Student: The site on this bacterial TGS domain-containing protein mixes greasy side chains with loops whose backbone is polar. How can a nanobody cover the first while satisfying the second?

Tutor: We can explore that edit by edit, comparing each design with the best so far, the template. Nothing here is measured: structures and binding effects are all predicted.

Student: The target is: MKDLGMEDSGLNKLIVAGYKLLNLVTYFTSGLQETRAWTVTKGTKGPDAAGVIHTDFVKGYIKADVVNWKDFVENGGWNGIKGTGKMRLEGKEYIVEDGDVVYFHVAT

The starting nanobody, numbered sequentially rather than by an antibody scheme, is: DVQLQESGGGLVQAGGSLRLSCAASGSISKLFAIGWWRQAPGKEREFVARIFRIGLITLADSVKGRFTISIDSAENTLALQMNRLKPEDTAVYYCFALLGDSYWGQGTQVTVSS

Predicted starting complex, target first:
């Protein structure tokens, strides 16, 4: 398999198996102070995903900047991803995908 | 801002070993990723090894089986154990962290003599 490091730990395999059984996906936020992983059910839309961070974000949701974690890392984060065409803007119908790195734009 | 300070570079004969260390100013647990890149004279900076927050370790093909990357959470340091060094491993090695944006150390020279 091409990415042997991505199959590397027994704990990681148990977590992945548990996530599939529970219909869960993970997205990340990465800002100036910390990176966080957030878990939502598959099919969760942008406003509800933002609401996991803070309930006020559901009503305040405007849009999200979204990029796959692999592209995020390979391009050096938010500043490096600009102009690559790999970051997308997502409105309220955005459905969270496993491995998304998300910056929510909210009015609060 | 993440501040990164590398140490452990030096001169070593081919086949030898070195251990690089990188001290980070903030908690490594808050980073998206932390790792090592290197740059040889006249070449572009190239990826060596990286640890993602999710625990995934990735190494460049050229160093697999020879280099090991690890984190000491108690000391808040990143390490790169480099074994069976080759002259082609000669480079400045940079510690790299990702927290929203990229942060780099100033680098430490590794020279492998034949």
């Amino acid at each position: 398999m091409k990415d042997l490091g991505m199959e590397d730990s027994g704990l990681n395999k148990l977590i992945v198996a548990g996530y599939k059984l529970l219909n869960l996906v993970t997205y990340f936020t990465s800002g100036l102070q910390e990176t966080r992983a957030w878990t939502v059910t598959k099919g969760t839309k942008g406003p509800d995903a933002a609401g996991v961070i803070h309930t006020d974000f559901v009503k305040g949701y405007i849009k999200a900047d979204v990029v796959n974690w692999k592209d995020f890392v390979e391009n050096g984060g938010w500043n490096g991803i600009k102009g690559t065409g790999k970051m997308r803007l997502e409105g309220k119908e955005y459905i969270v995908e496993d491995g998304d790195v998300v910056y929510f734009h909210v009015a609060t | 801002d993440v501040q990164l300070q590398e140490s452990g570079g030096g001169l070593v004969q081919a086949g030898g070993s070195l251990r690089l260390s990188c001290a980070a100013s903030g908690s490594i647990s808050k980073l998206f990723a932390i790792g090592w890149w290197r740059q040889a004279p006249g070449k572009e900076r190239e990826f060596v090894a990286r640890i993602f927050r999710i625990g995934l370790i990735t190494l460049a093909d050229s160093v697999k089986g020879r280099f090991t990357i690890s984190i000491d959470s108690a000391e808040n340091t990143l390490a790169l154990q480099m074994n069976r060094l080759k002259p082609e491993d000669t480079a400045v090695y940079y510690c790299f962290a990702l927290l929203g944006d990229s942060y780099w150390g100033q680098g430490t020279q590794v020279t492998v003599s034949s």

The first design changes binder Ile54 to Val and Gly100 to Val. Ile54, in CDR2, rests on target Phe28; the backbone of Gly100, in CDR3, hydrogen-bonds to target Ser30 and Trp78. How would engagement change?

Tutor: Predicted engagement weakens greatly. No reliable pose emerges, and neither edit can be blamed separately.

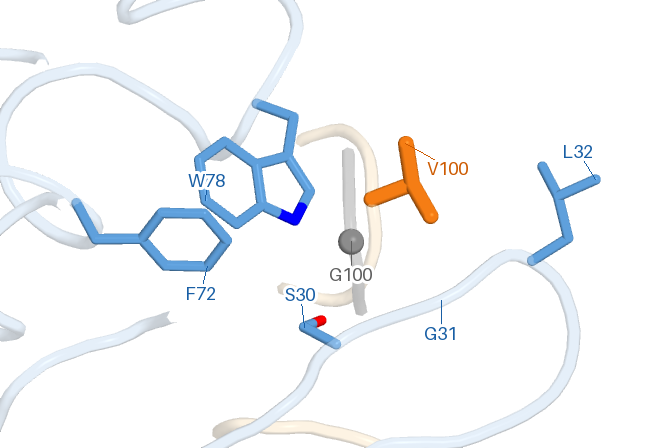
Gly100 to Val near target Ser30 and Trp78, with the old side chain gray, the new orange and target residues blue. Each close-up shows one of several predicted models, with close polar atoms joined by dashes; the text counts only contacts that most of the models share.

Student: Next come Leu98 to Gly and Gly100 to Lys. Binder Leu98, also in CDR3, lies against target Phe72, Val73 and Gly76. Improvement or liability?

Tutor: A severe predicted liability, with no dependable placement. Lost hydrophobic cover, added bulk or both could be responsible.

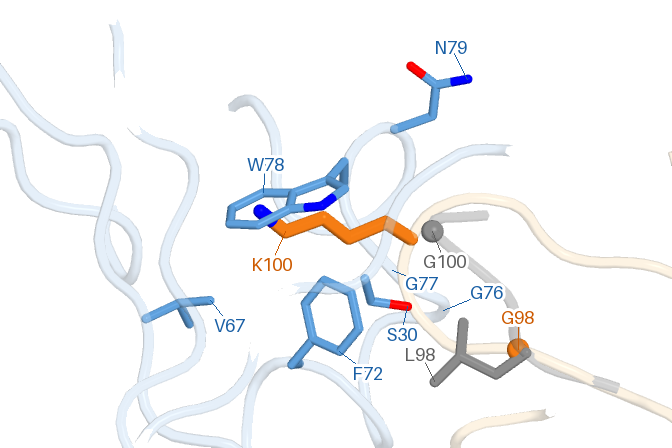
Leu98 to Gly and Gly100 to Lys near target Ser30, Phe72 and Trp78.

Student: How does Gly100 to Asp alone, between target Ser30 and Trp78, affect the bound state?

Tutor: The modelled bound state is strongly destabilised, and the pose is uncertain. Changing this glycine is enough, perhaps because its close backbone approach leaves little room.

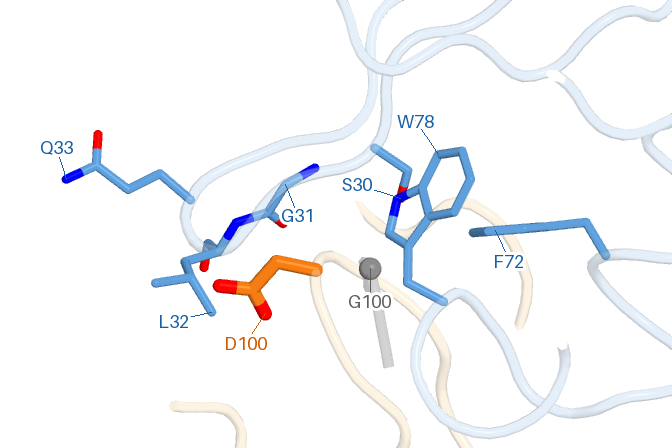
Gly100 to Asp near target Ser30 and Trp78.

Student: In CDR3, Leu99 lies along the target loop from Gly31 to Glu34, and Tyr103 grazes target Leu32. Do Leu99 to Thr and Tyr103 to Arg weaken or strengthen the grip?

Tutor: They strengthen the predicted grip, and this becomes the template. Thr99 hydrogen-bonds to the backbone of target Gly31 and Thr35, and to the Thr35 side chain, while Arg103 only grazes target Leu32. Binder Gly100 gains a backbone bond to target Gly31, though binder Lys30 and Phe32 each lose one to Thr35. A hydroxyl plausibly suits this polar loop, but the edits arrive together.

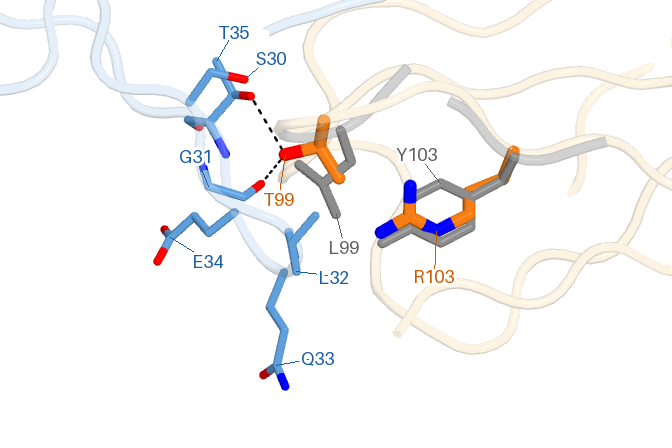
Leu99 to Thr and Tyr103 to Arg beside target Gly31 through Thr35.

Student: Gly100 now bonds to target Ser30, Gly31 and Trp78. Does Gly100 to Glu outperform the template?

Tutor: No, it is predicted to underperform badly, with no convincing pose. A longer reach for the acid apparently doesn't help.

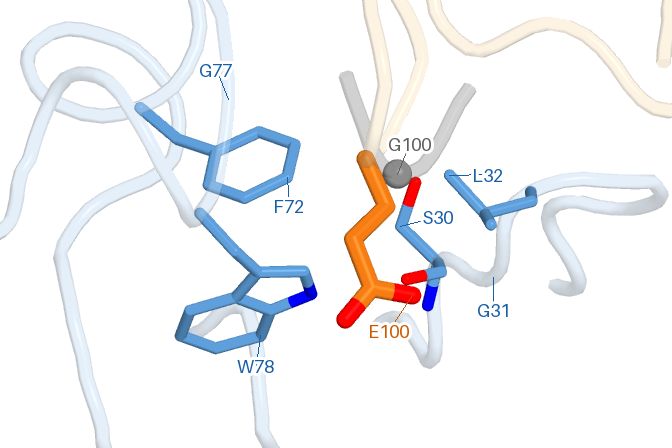
Gly100 to Glu near target Ser30, Gly31 and Trp78.

Student: Binder Lys30, in CDR1, touches target Glu34 and pairs backbones with Thr35. How would Lys30 to Arg with Gly100 to Ala change engagement?

Tutor: Computed engagement falls sharply, and the placement is unresolved. Even a methyl at position 100 may be too much, although the arginine could contribute.

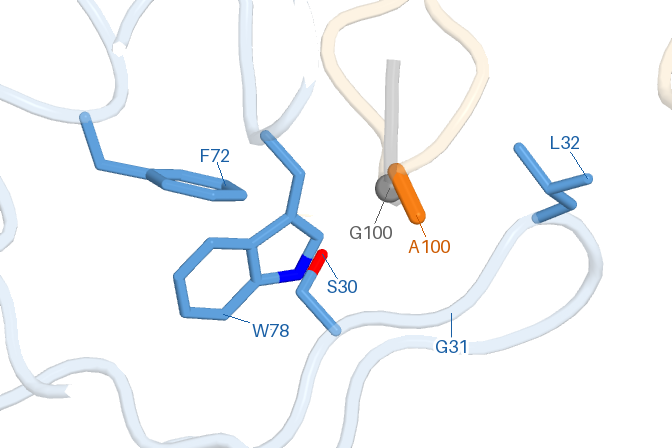
Gly100 to Ala near target Ser30, Gly31 and Trp78.

Student: Does Thr99 to Ile, at the residue bonded to target Gly31 and Thr35, improve binding?

Tutor: It's a major predicted liability. Isoleucine rests against target Leu32, Gln33 and Glu34 without threonine's hydrogen bonds. Binder Lys30 and Phe32 regain their bonds to Thr35, which apparently cannot compensate.

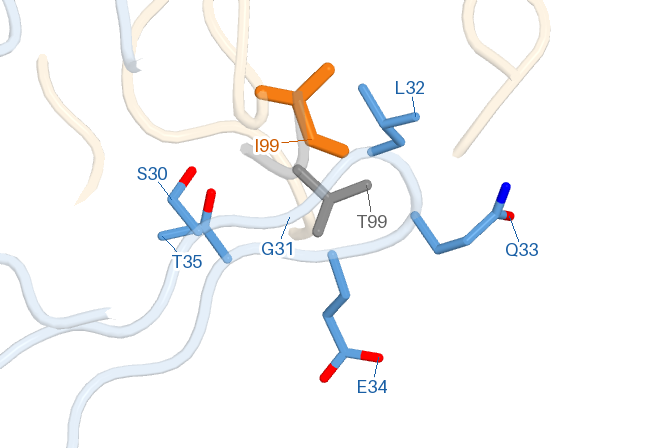
Thr99 to Ile beside target Gly31 through Thr35.

Student: Arg53, in CDR2, contacts target Phe28 and Thr35 and bonds to the Thr35 backbone. What does Arg53 to Ile do to the bound state?

Tutor: The predicted bound state is stabilised, so this edit joins the template. Isoleucine keeps the packing and gives up the bond, while binder Arg50 leaves target Val73. A compact hydrocarbon probably suits the Phe28 ring better than a flexible, charged chain.

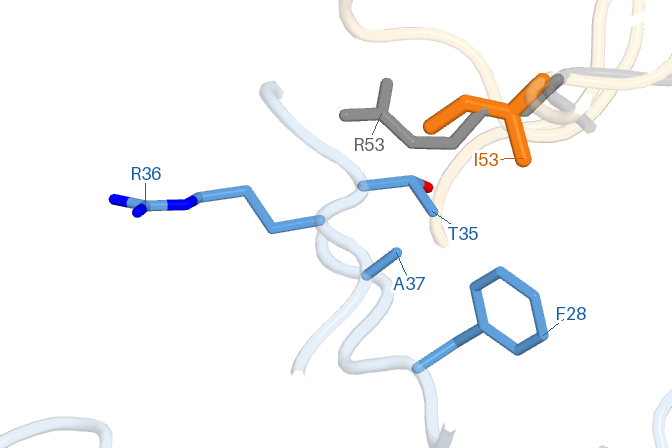
Arg53 to Ile near target Phe28 and Thr35.

Student: Binder Leu31, in CDR1, just brushes target Thr35. Does Leu31 to Phe loosen or tighten the grip?

Tutor: It tightens the modelled grip and is carried forward. The ring only skims target Gln33 and Thr35, so direct contact explains little. Binder Thr99 trades packing on target Leu32 for Gln33 and gains a bond to the Glu34 backbone, suggesting an indirect effect.

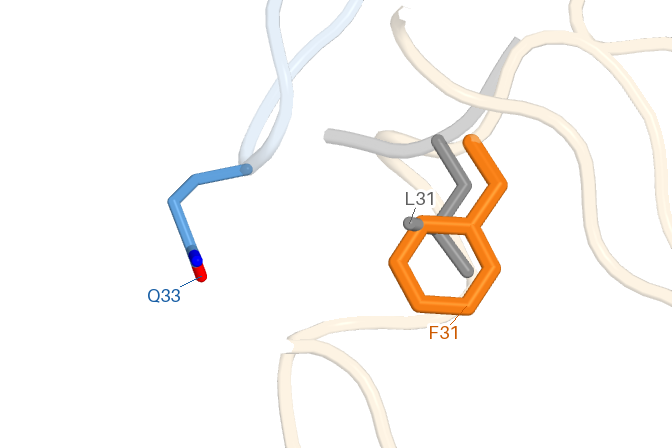
Leu31 to Phe near target Gln33.

Student: Leu56, in CDR2, lightly touches target Glu7, Ser9 and Gly10. Does Leu56 to Phe outperform the template?

Tutor: No, they are predicted to perform alike, and leucine stays. The pose shifts and the ring merely grazes target Asp8, so this position seems peripheral.

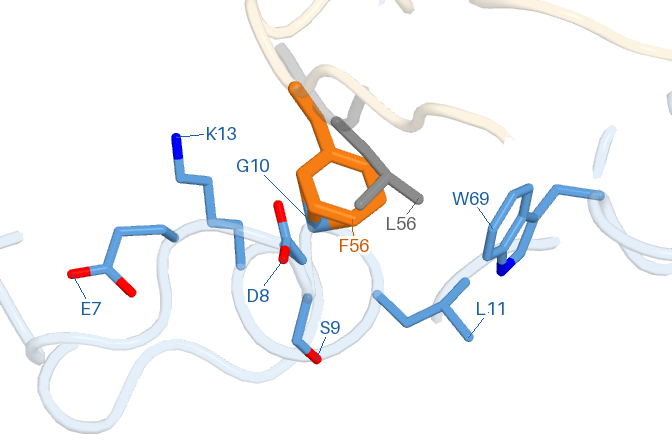
Leu56 to Phe near target Glu7 through Gly10.

Student: Binder Asp101, in CDR3, touches target Leu32 and bonds to the Trp78 and Asn79 backbone and the Asn79 side chain. How would Asp101 to Phe change engagement?

Tutor: Expected engagement weakens greatly. The ring contacts target Leu32, Trp78 and Asn79, but the hydrogen bonds vanish. Backbone NH groups there likely need an acceptor, which a carboxylate supplies.

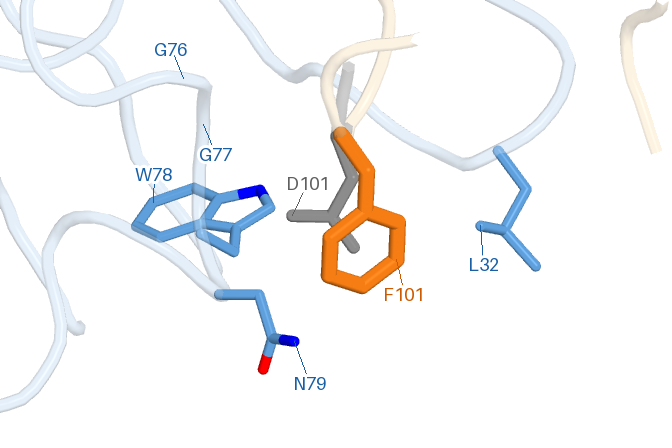
Asp101 to Phe near target Leu32, Trp78 and Asn79.

Student: Thr99 now bonds to target Gly31, Glu34 and Thr35. Is Thr99 to Asn an improvement or a liability?

Tutor: A predicted liability. Asparagine bonds to target Gly31, Leu32, Gln33 and Thr35, but binder Asp101 and Arg103 lose their hold on Leu32. Polarity seems insufficient without the right shape.

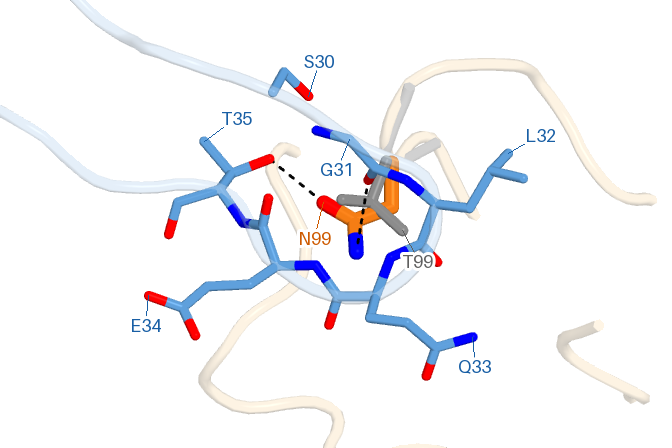
Thr99 to Asn beside target Gly31 through Thr35.

Student: And Thr99 to Leu, returning to the starting residue at that same target loop? How does the bound state respond?

Tutor: It is heavily destabilised in the prediction. Leucine lies along target Gly31 to Glu34 without hydrogen bonding, and the same neighbouring contacts with Leu32 go. Arg103 is still present, so threonine matters in its own right.

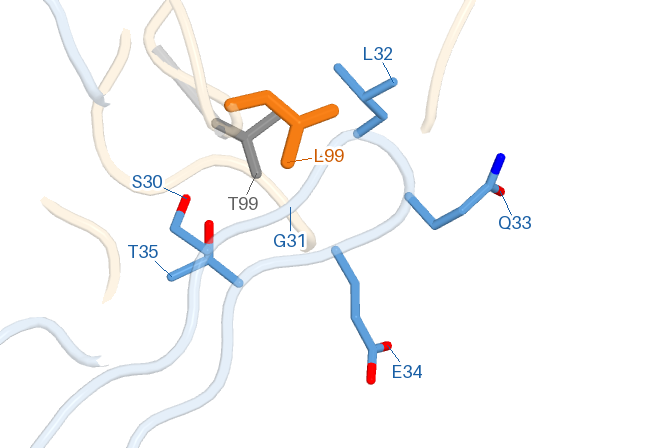
Thr99 to Leu beside target Gly31 through Thr35.

Student: Does Gly100 to Thr, amid the bonds to target Ser30, Gly31 and Trp78, weaken or strengthen the grip?

Tutor: It weakens the computed grip drastically, leaving no trustworthy pose. A branched side chain may distort the binder's loop, hydroxyl or not.

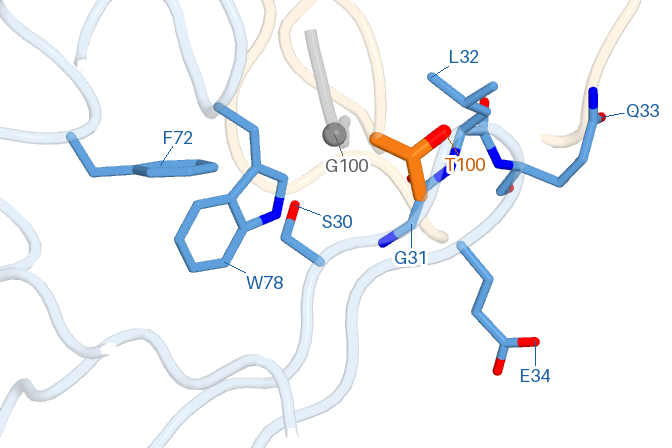
Gly100 to Thr near target Ser30, Gly31 and Trp78.

Student: Leu98 covers target Phe72, Val73 and Gly76, next to Thr99 and its bonds to the target loop. Do Leu98 to Ile and Thr99 to Ser outperform the template?

Tutor: No, they are predicted to fall far short. Isoleucine keeps leucine's partners, but serine bonds only to target Gly31. Binder Asp101 loses bonds to target Trp78 and Asn79, while binder Ser102 picks up Asn79. Either edit could be unsettling CDR3.

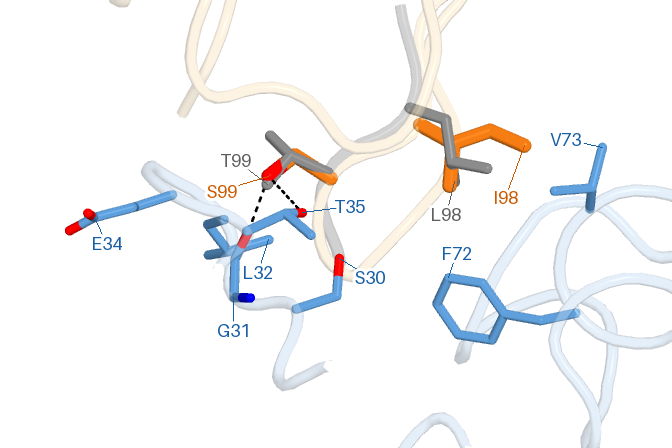
Leu98 to Ile and Thr99 to Ser near target Gly31, Thr35, Phe72 and Val73.

Student: Binder Phe32, in CDR1, nestles among target Phe28, Thr35, Trp69, Phe72, Val73 and Val101. How would Phe32 to Leu change engagement?

Tutor: Modelled engagement weakens. The pose shifts, and leucine reaches only target Thr35, Phe72 and Val73. It is probably too small and not flat enough for this aromatic pocket.

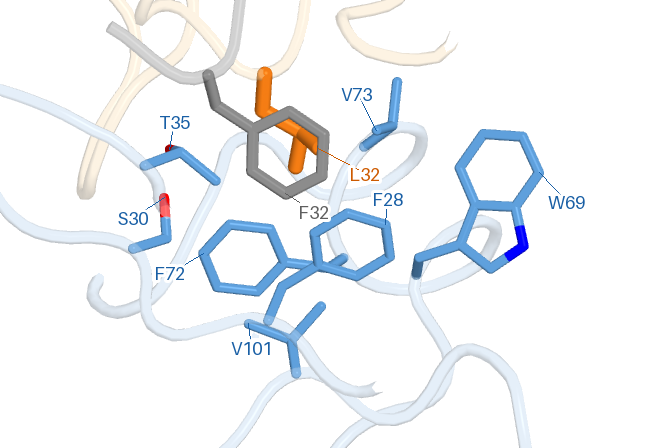
Phe32 to Leu among target Phe28, Trp69, Phe72 and Val73.

Student: Does Gly100 to Tyr, again facing target Ser30, Gly31 and Trp78, improve binding?

Tutor: It's a large predicted liability. Tyrosine keeps the backbone bonds to target Gly31 and Trp78 and adds packing, including on Leu32 and Asn79. However, binder Thr99 loses its bonds to the target's Glu34 and Thr35 backbone. Accommodating a side chain seems to cost the neighbour its fit.

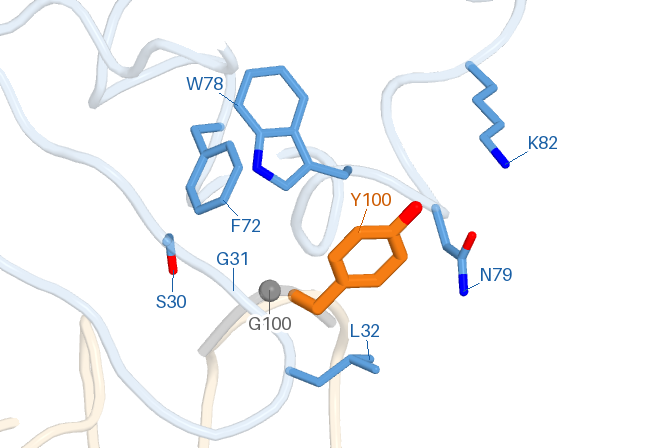
Gly100 to Tyr near target Gly31, Leu32, Trp78 and Asn79.

Student: What about Thr99 to Val, where threonine bonds to target Gly31, Glu34 and Thr35? How is the bound state affected?

Tutor: The predicted bound state is greatly destabilised. Valine touches target Gln33 and Glu34 but forms no hydrogen bonds. It has nearly threonine's shape, so the missing hydroxyl is the likely cause.

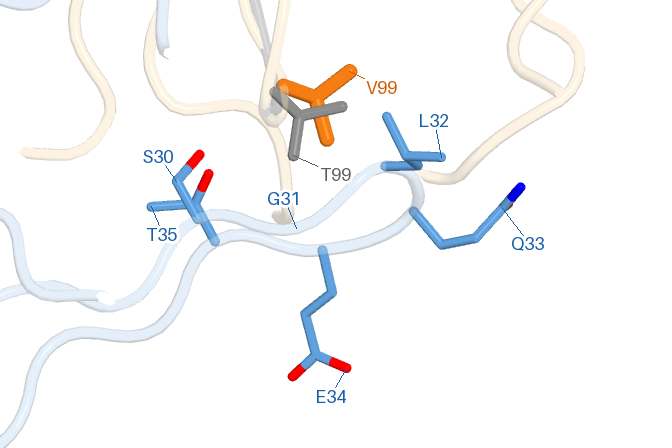
Thr99 to Val beside target Gly31 through Thr35.

Student: Which design is best overall?

Tutor: The one combining Leu31 to Phe, Arg53 to Ile, Leu99 to Thr and Tyr103 to Arg. Its interface is confidently modelled, and it is predicted to bind far better than the start.

Its sequence is: DVQLQESGGGLVQAGGSLRLSCAASGSISKFFAIGWWRQAPGKEREFVARIFIIGLITLADSVKGRFTISIDSAENTLALQMNRLKPEDTAVYYCFALTGDSRWGQGTQVTVSS

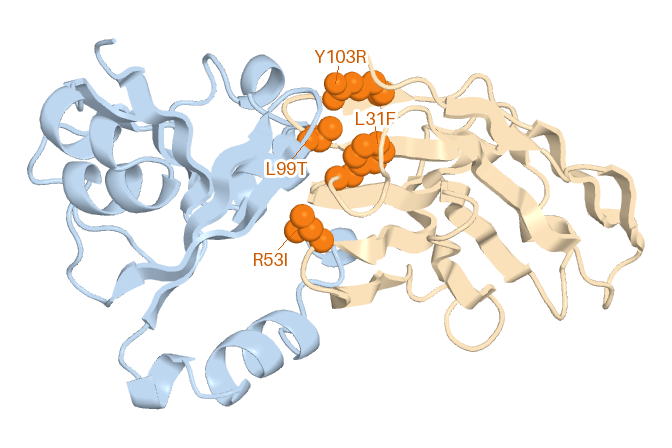
The final complex, with the target pale blue, the binder pale orange and side chains that differ from the start as orange spheres.

Student: So what does this target want from a binder?

Tutor: The predictions favor hydrophobic cover around target Phe28, Trp69, Phe72 and Val73. Binder Phe32 fills the pocket, flanked by Phe52, Ile53, Ile54 and Leu98, with Phe31 perhaps helping indirectly.

Along the target's loops, they favor precise hydrogen bonding from binder CDR3: threonine's hydroxyl at 99, glycine's bare backbone at 100 and aspartate's carboxylate at 101. Binder Ser102 and Arg103 add bonds to target Gly76 and Leu32, though neither is tested alone.

They argue against shrinking binder Phe32, putting any side chain at 100, or trading the hydrogen bonds at 99 and 101 for greasy contact.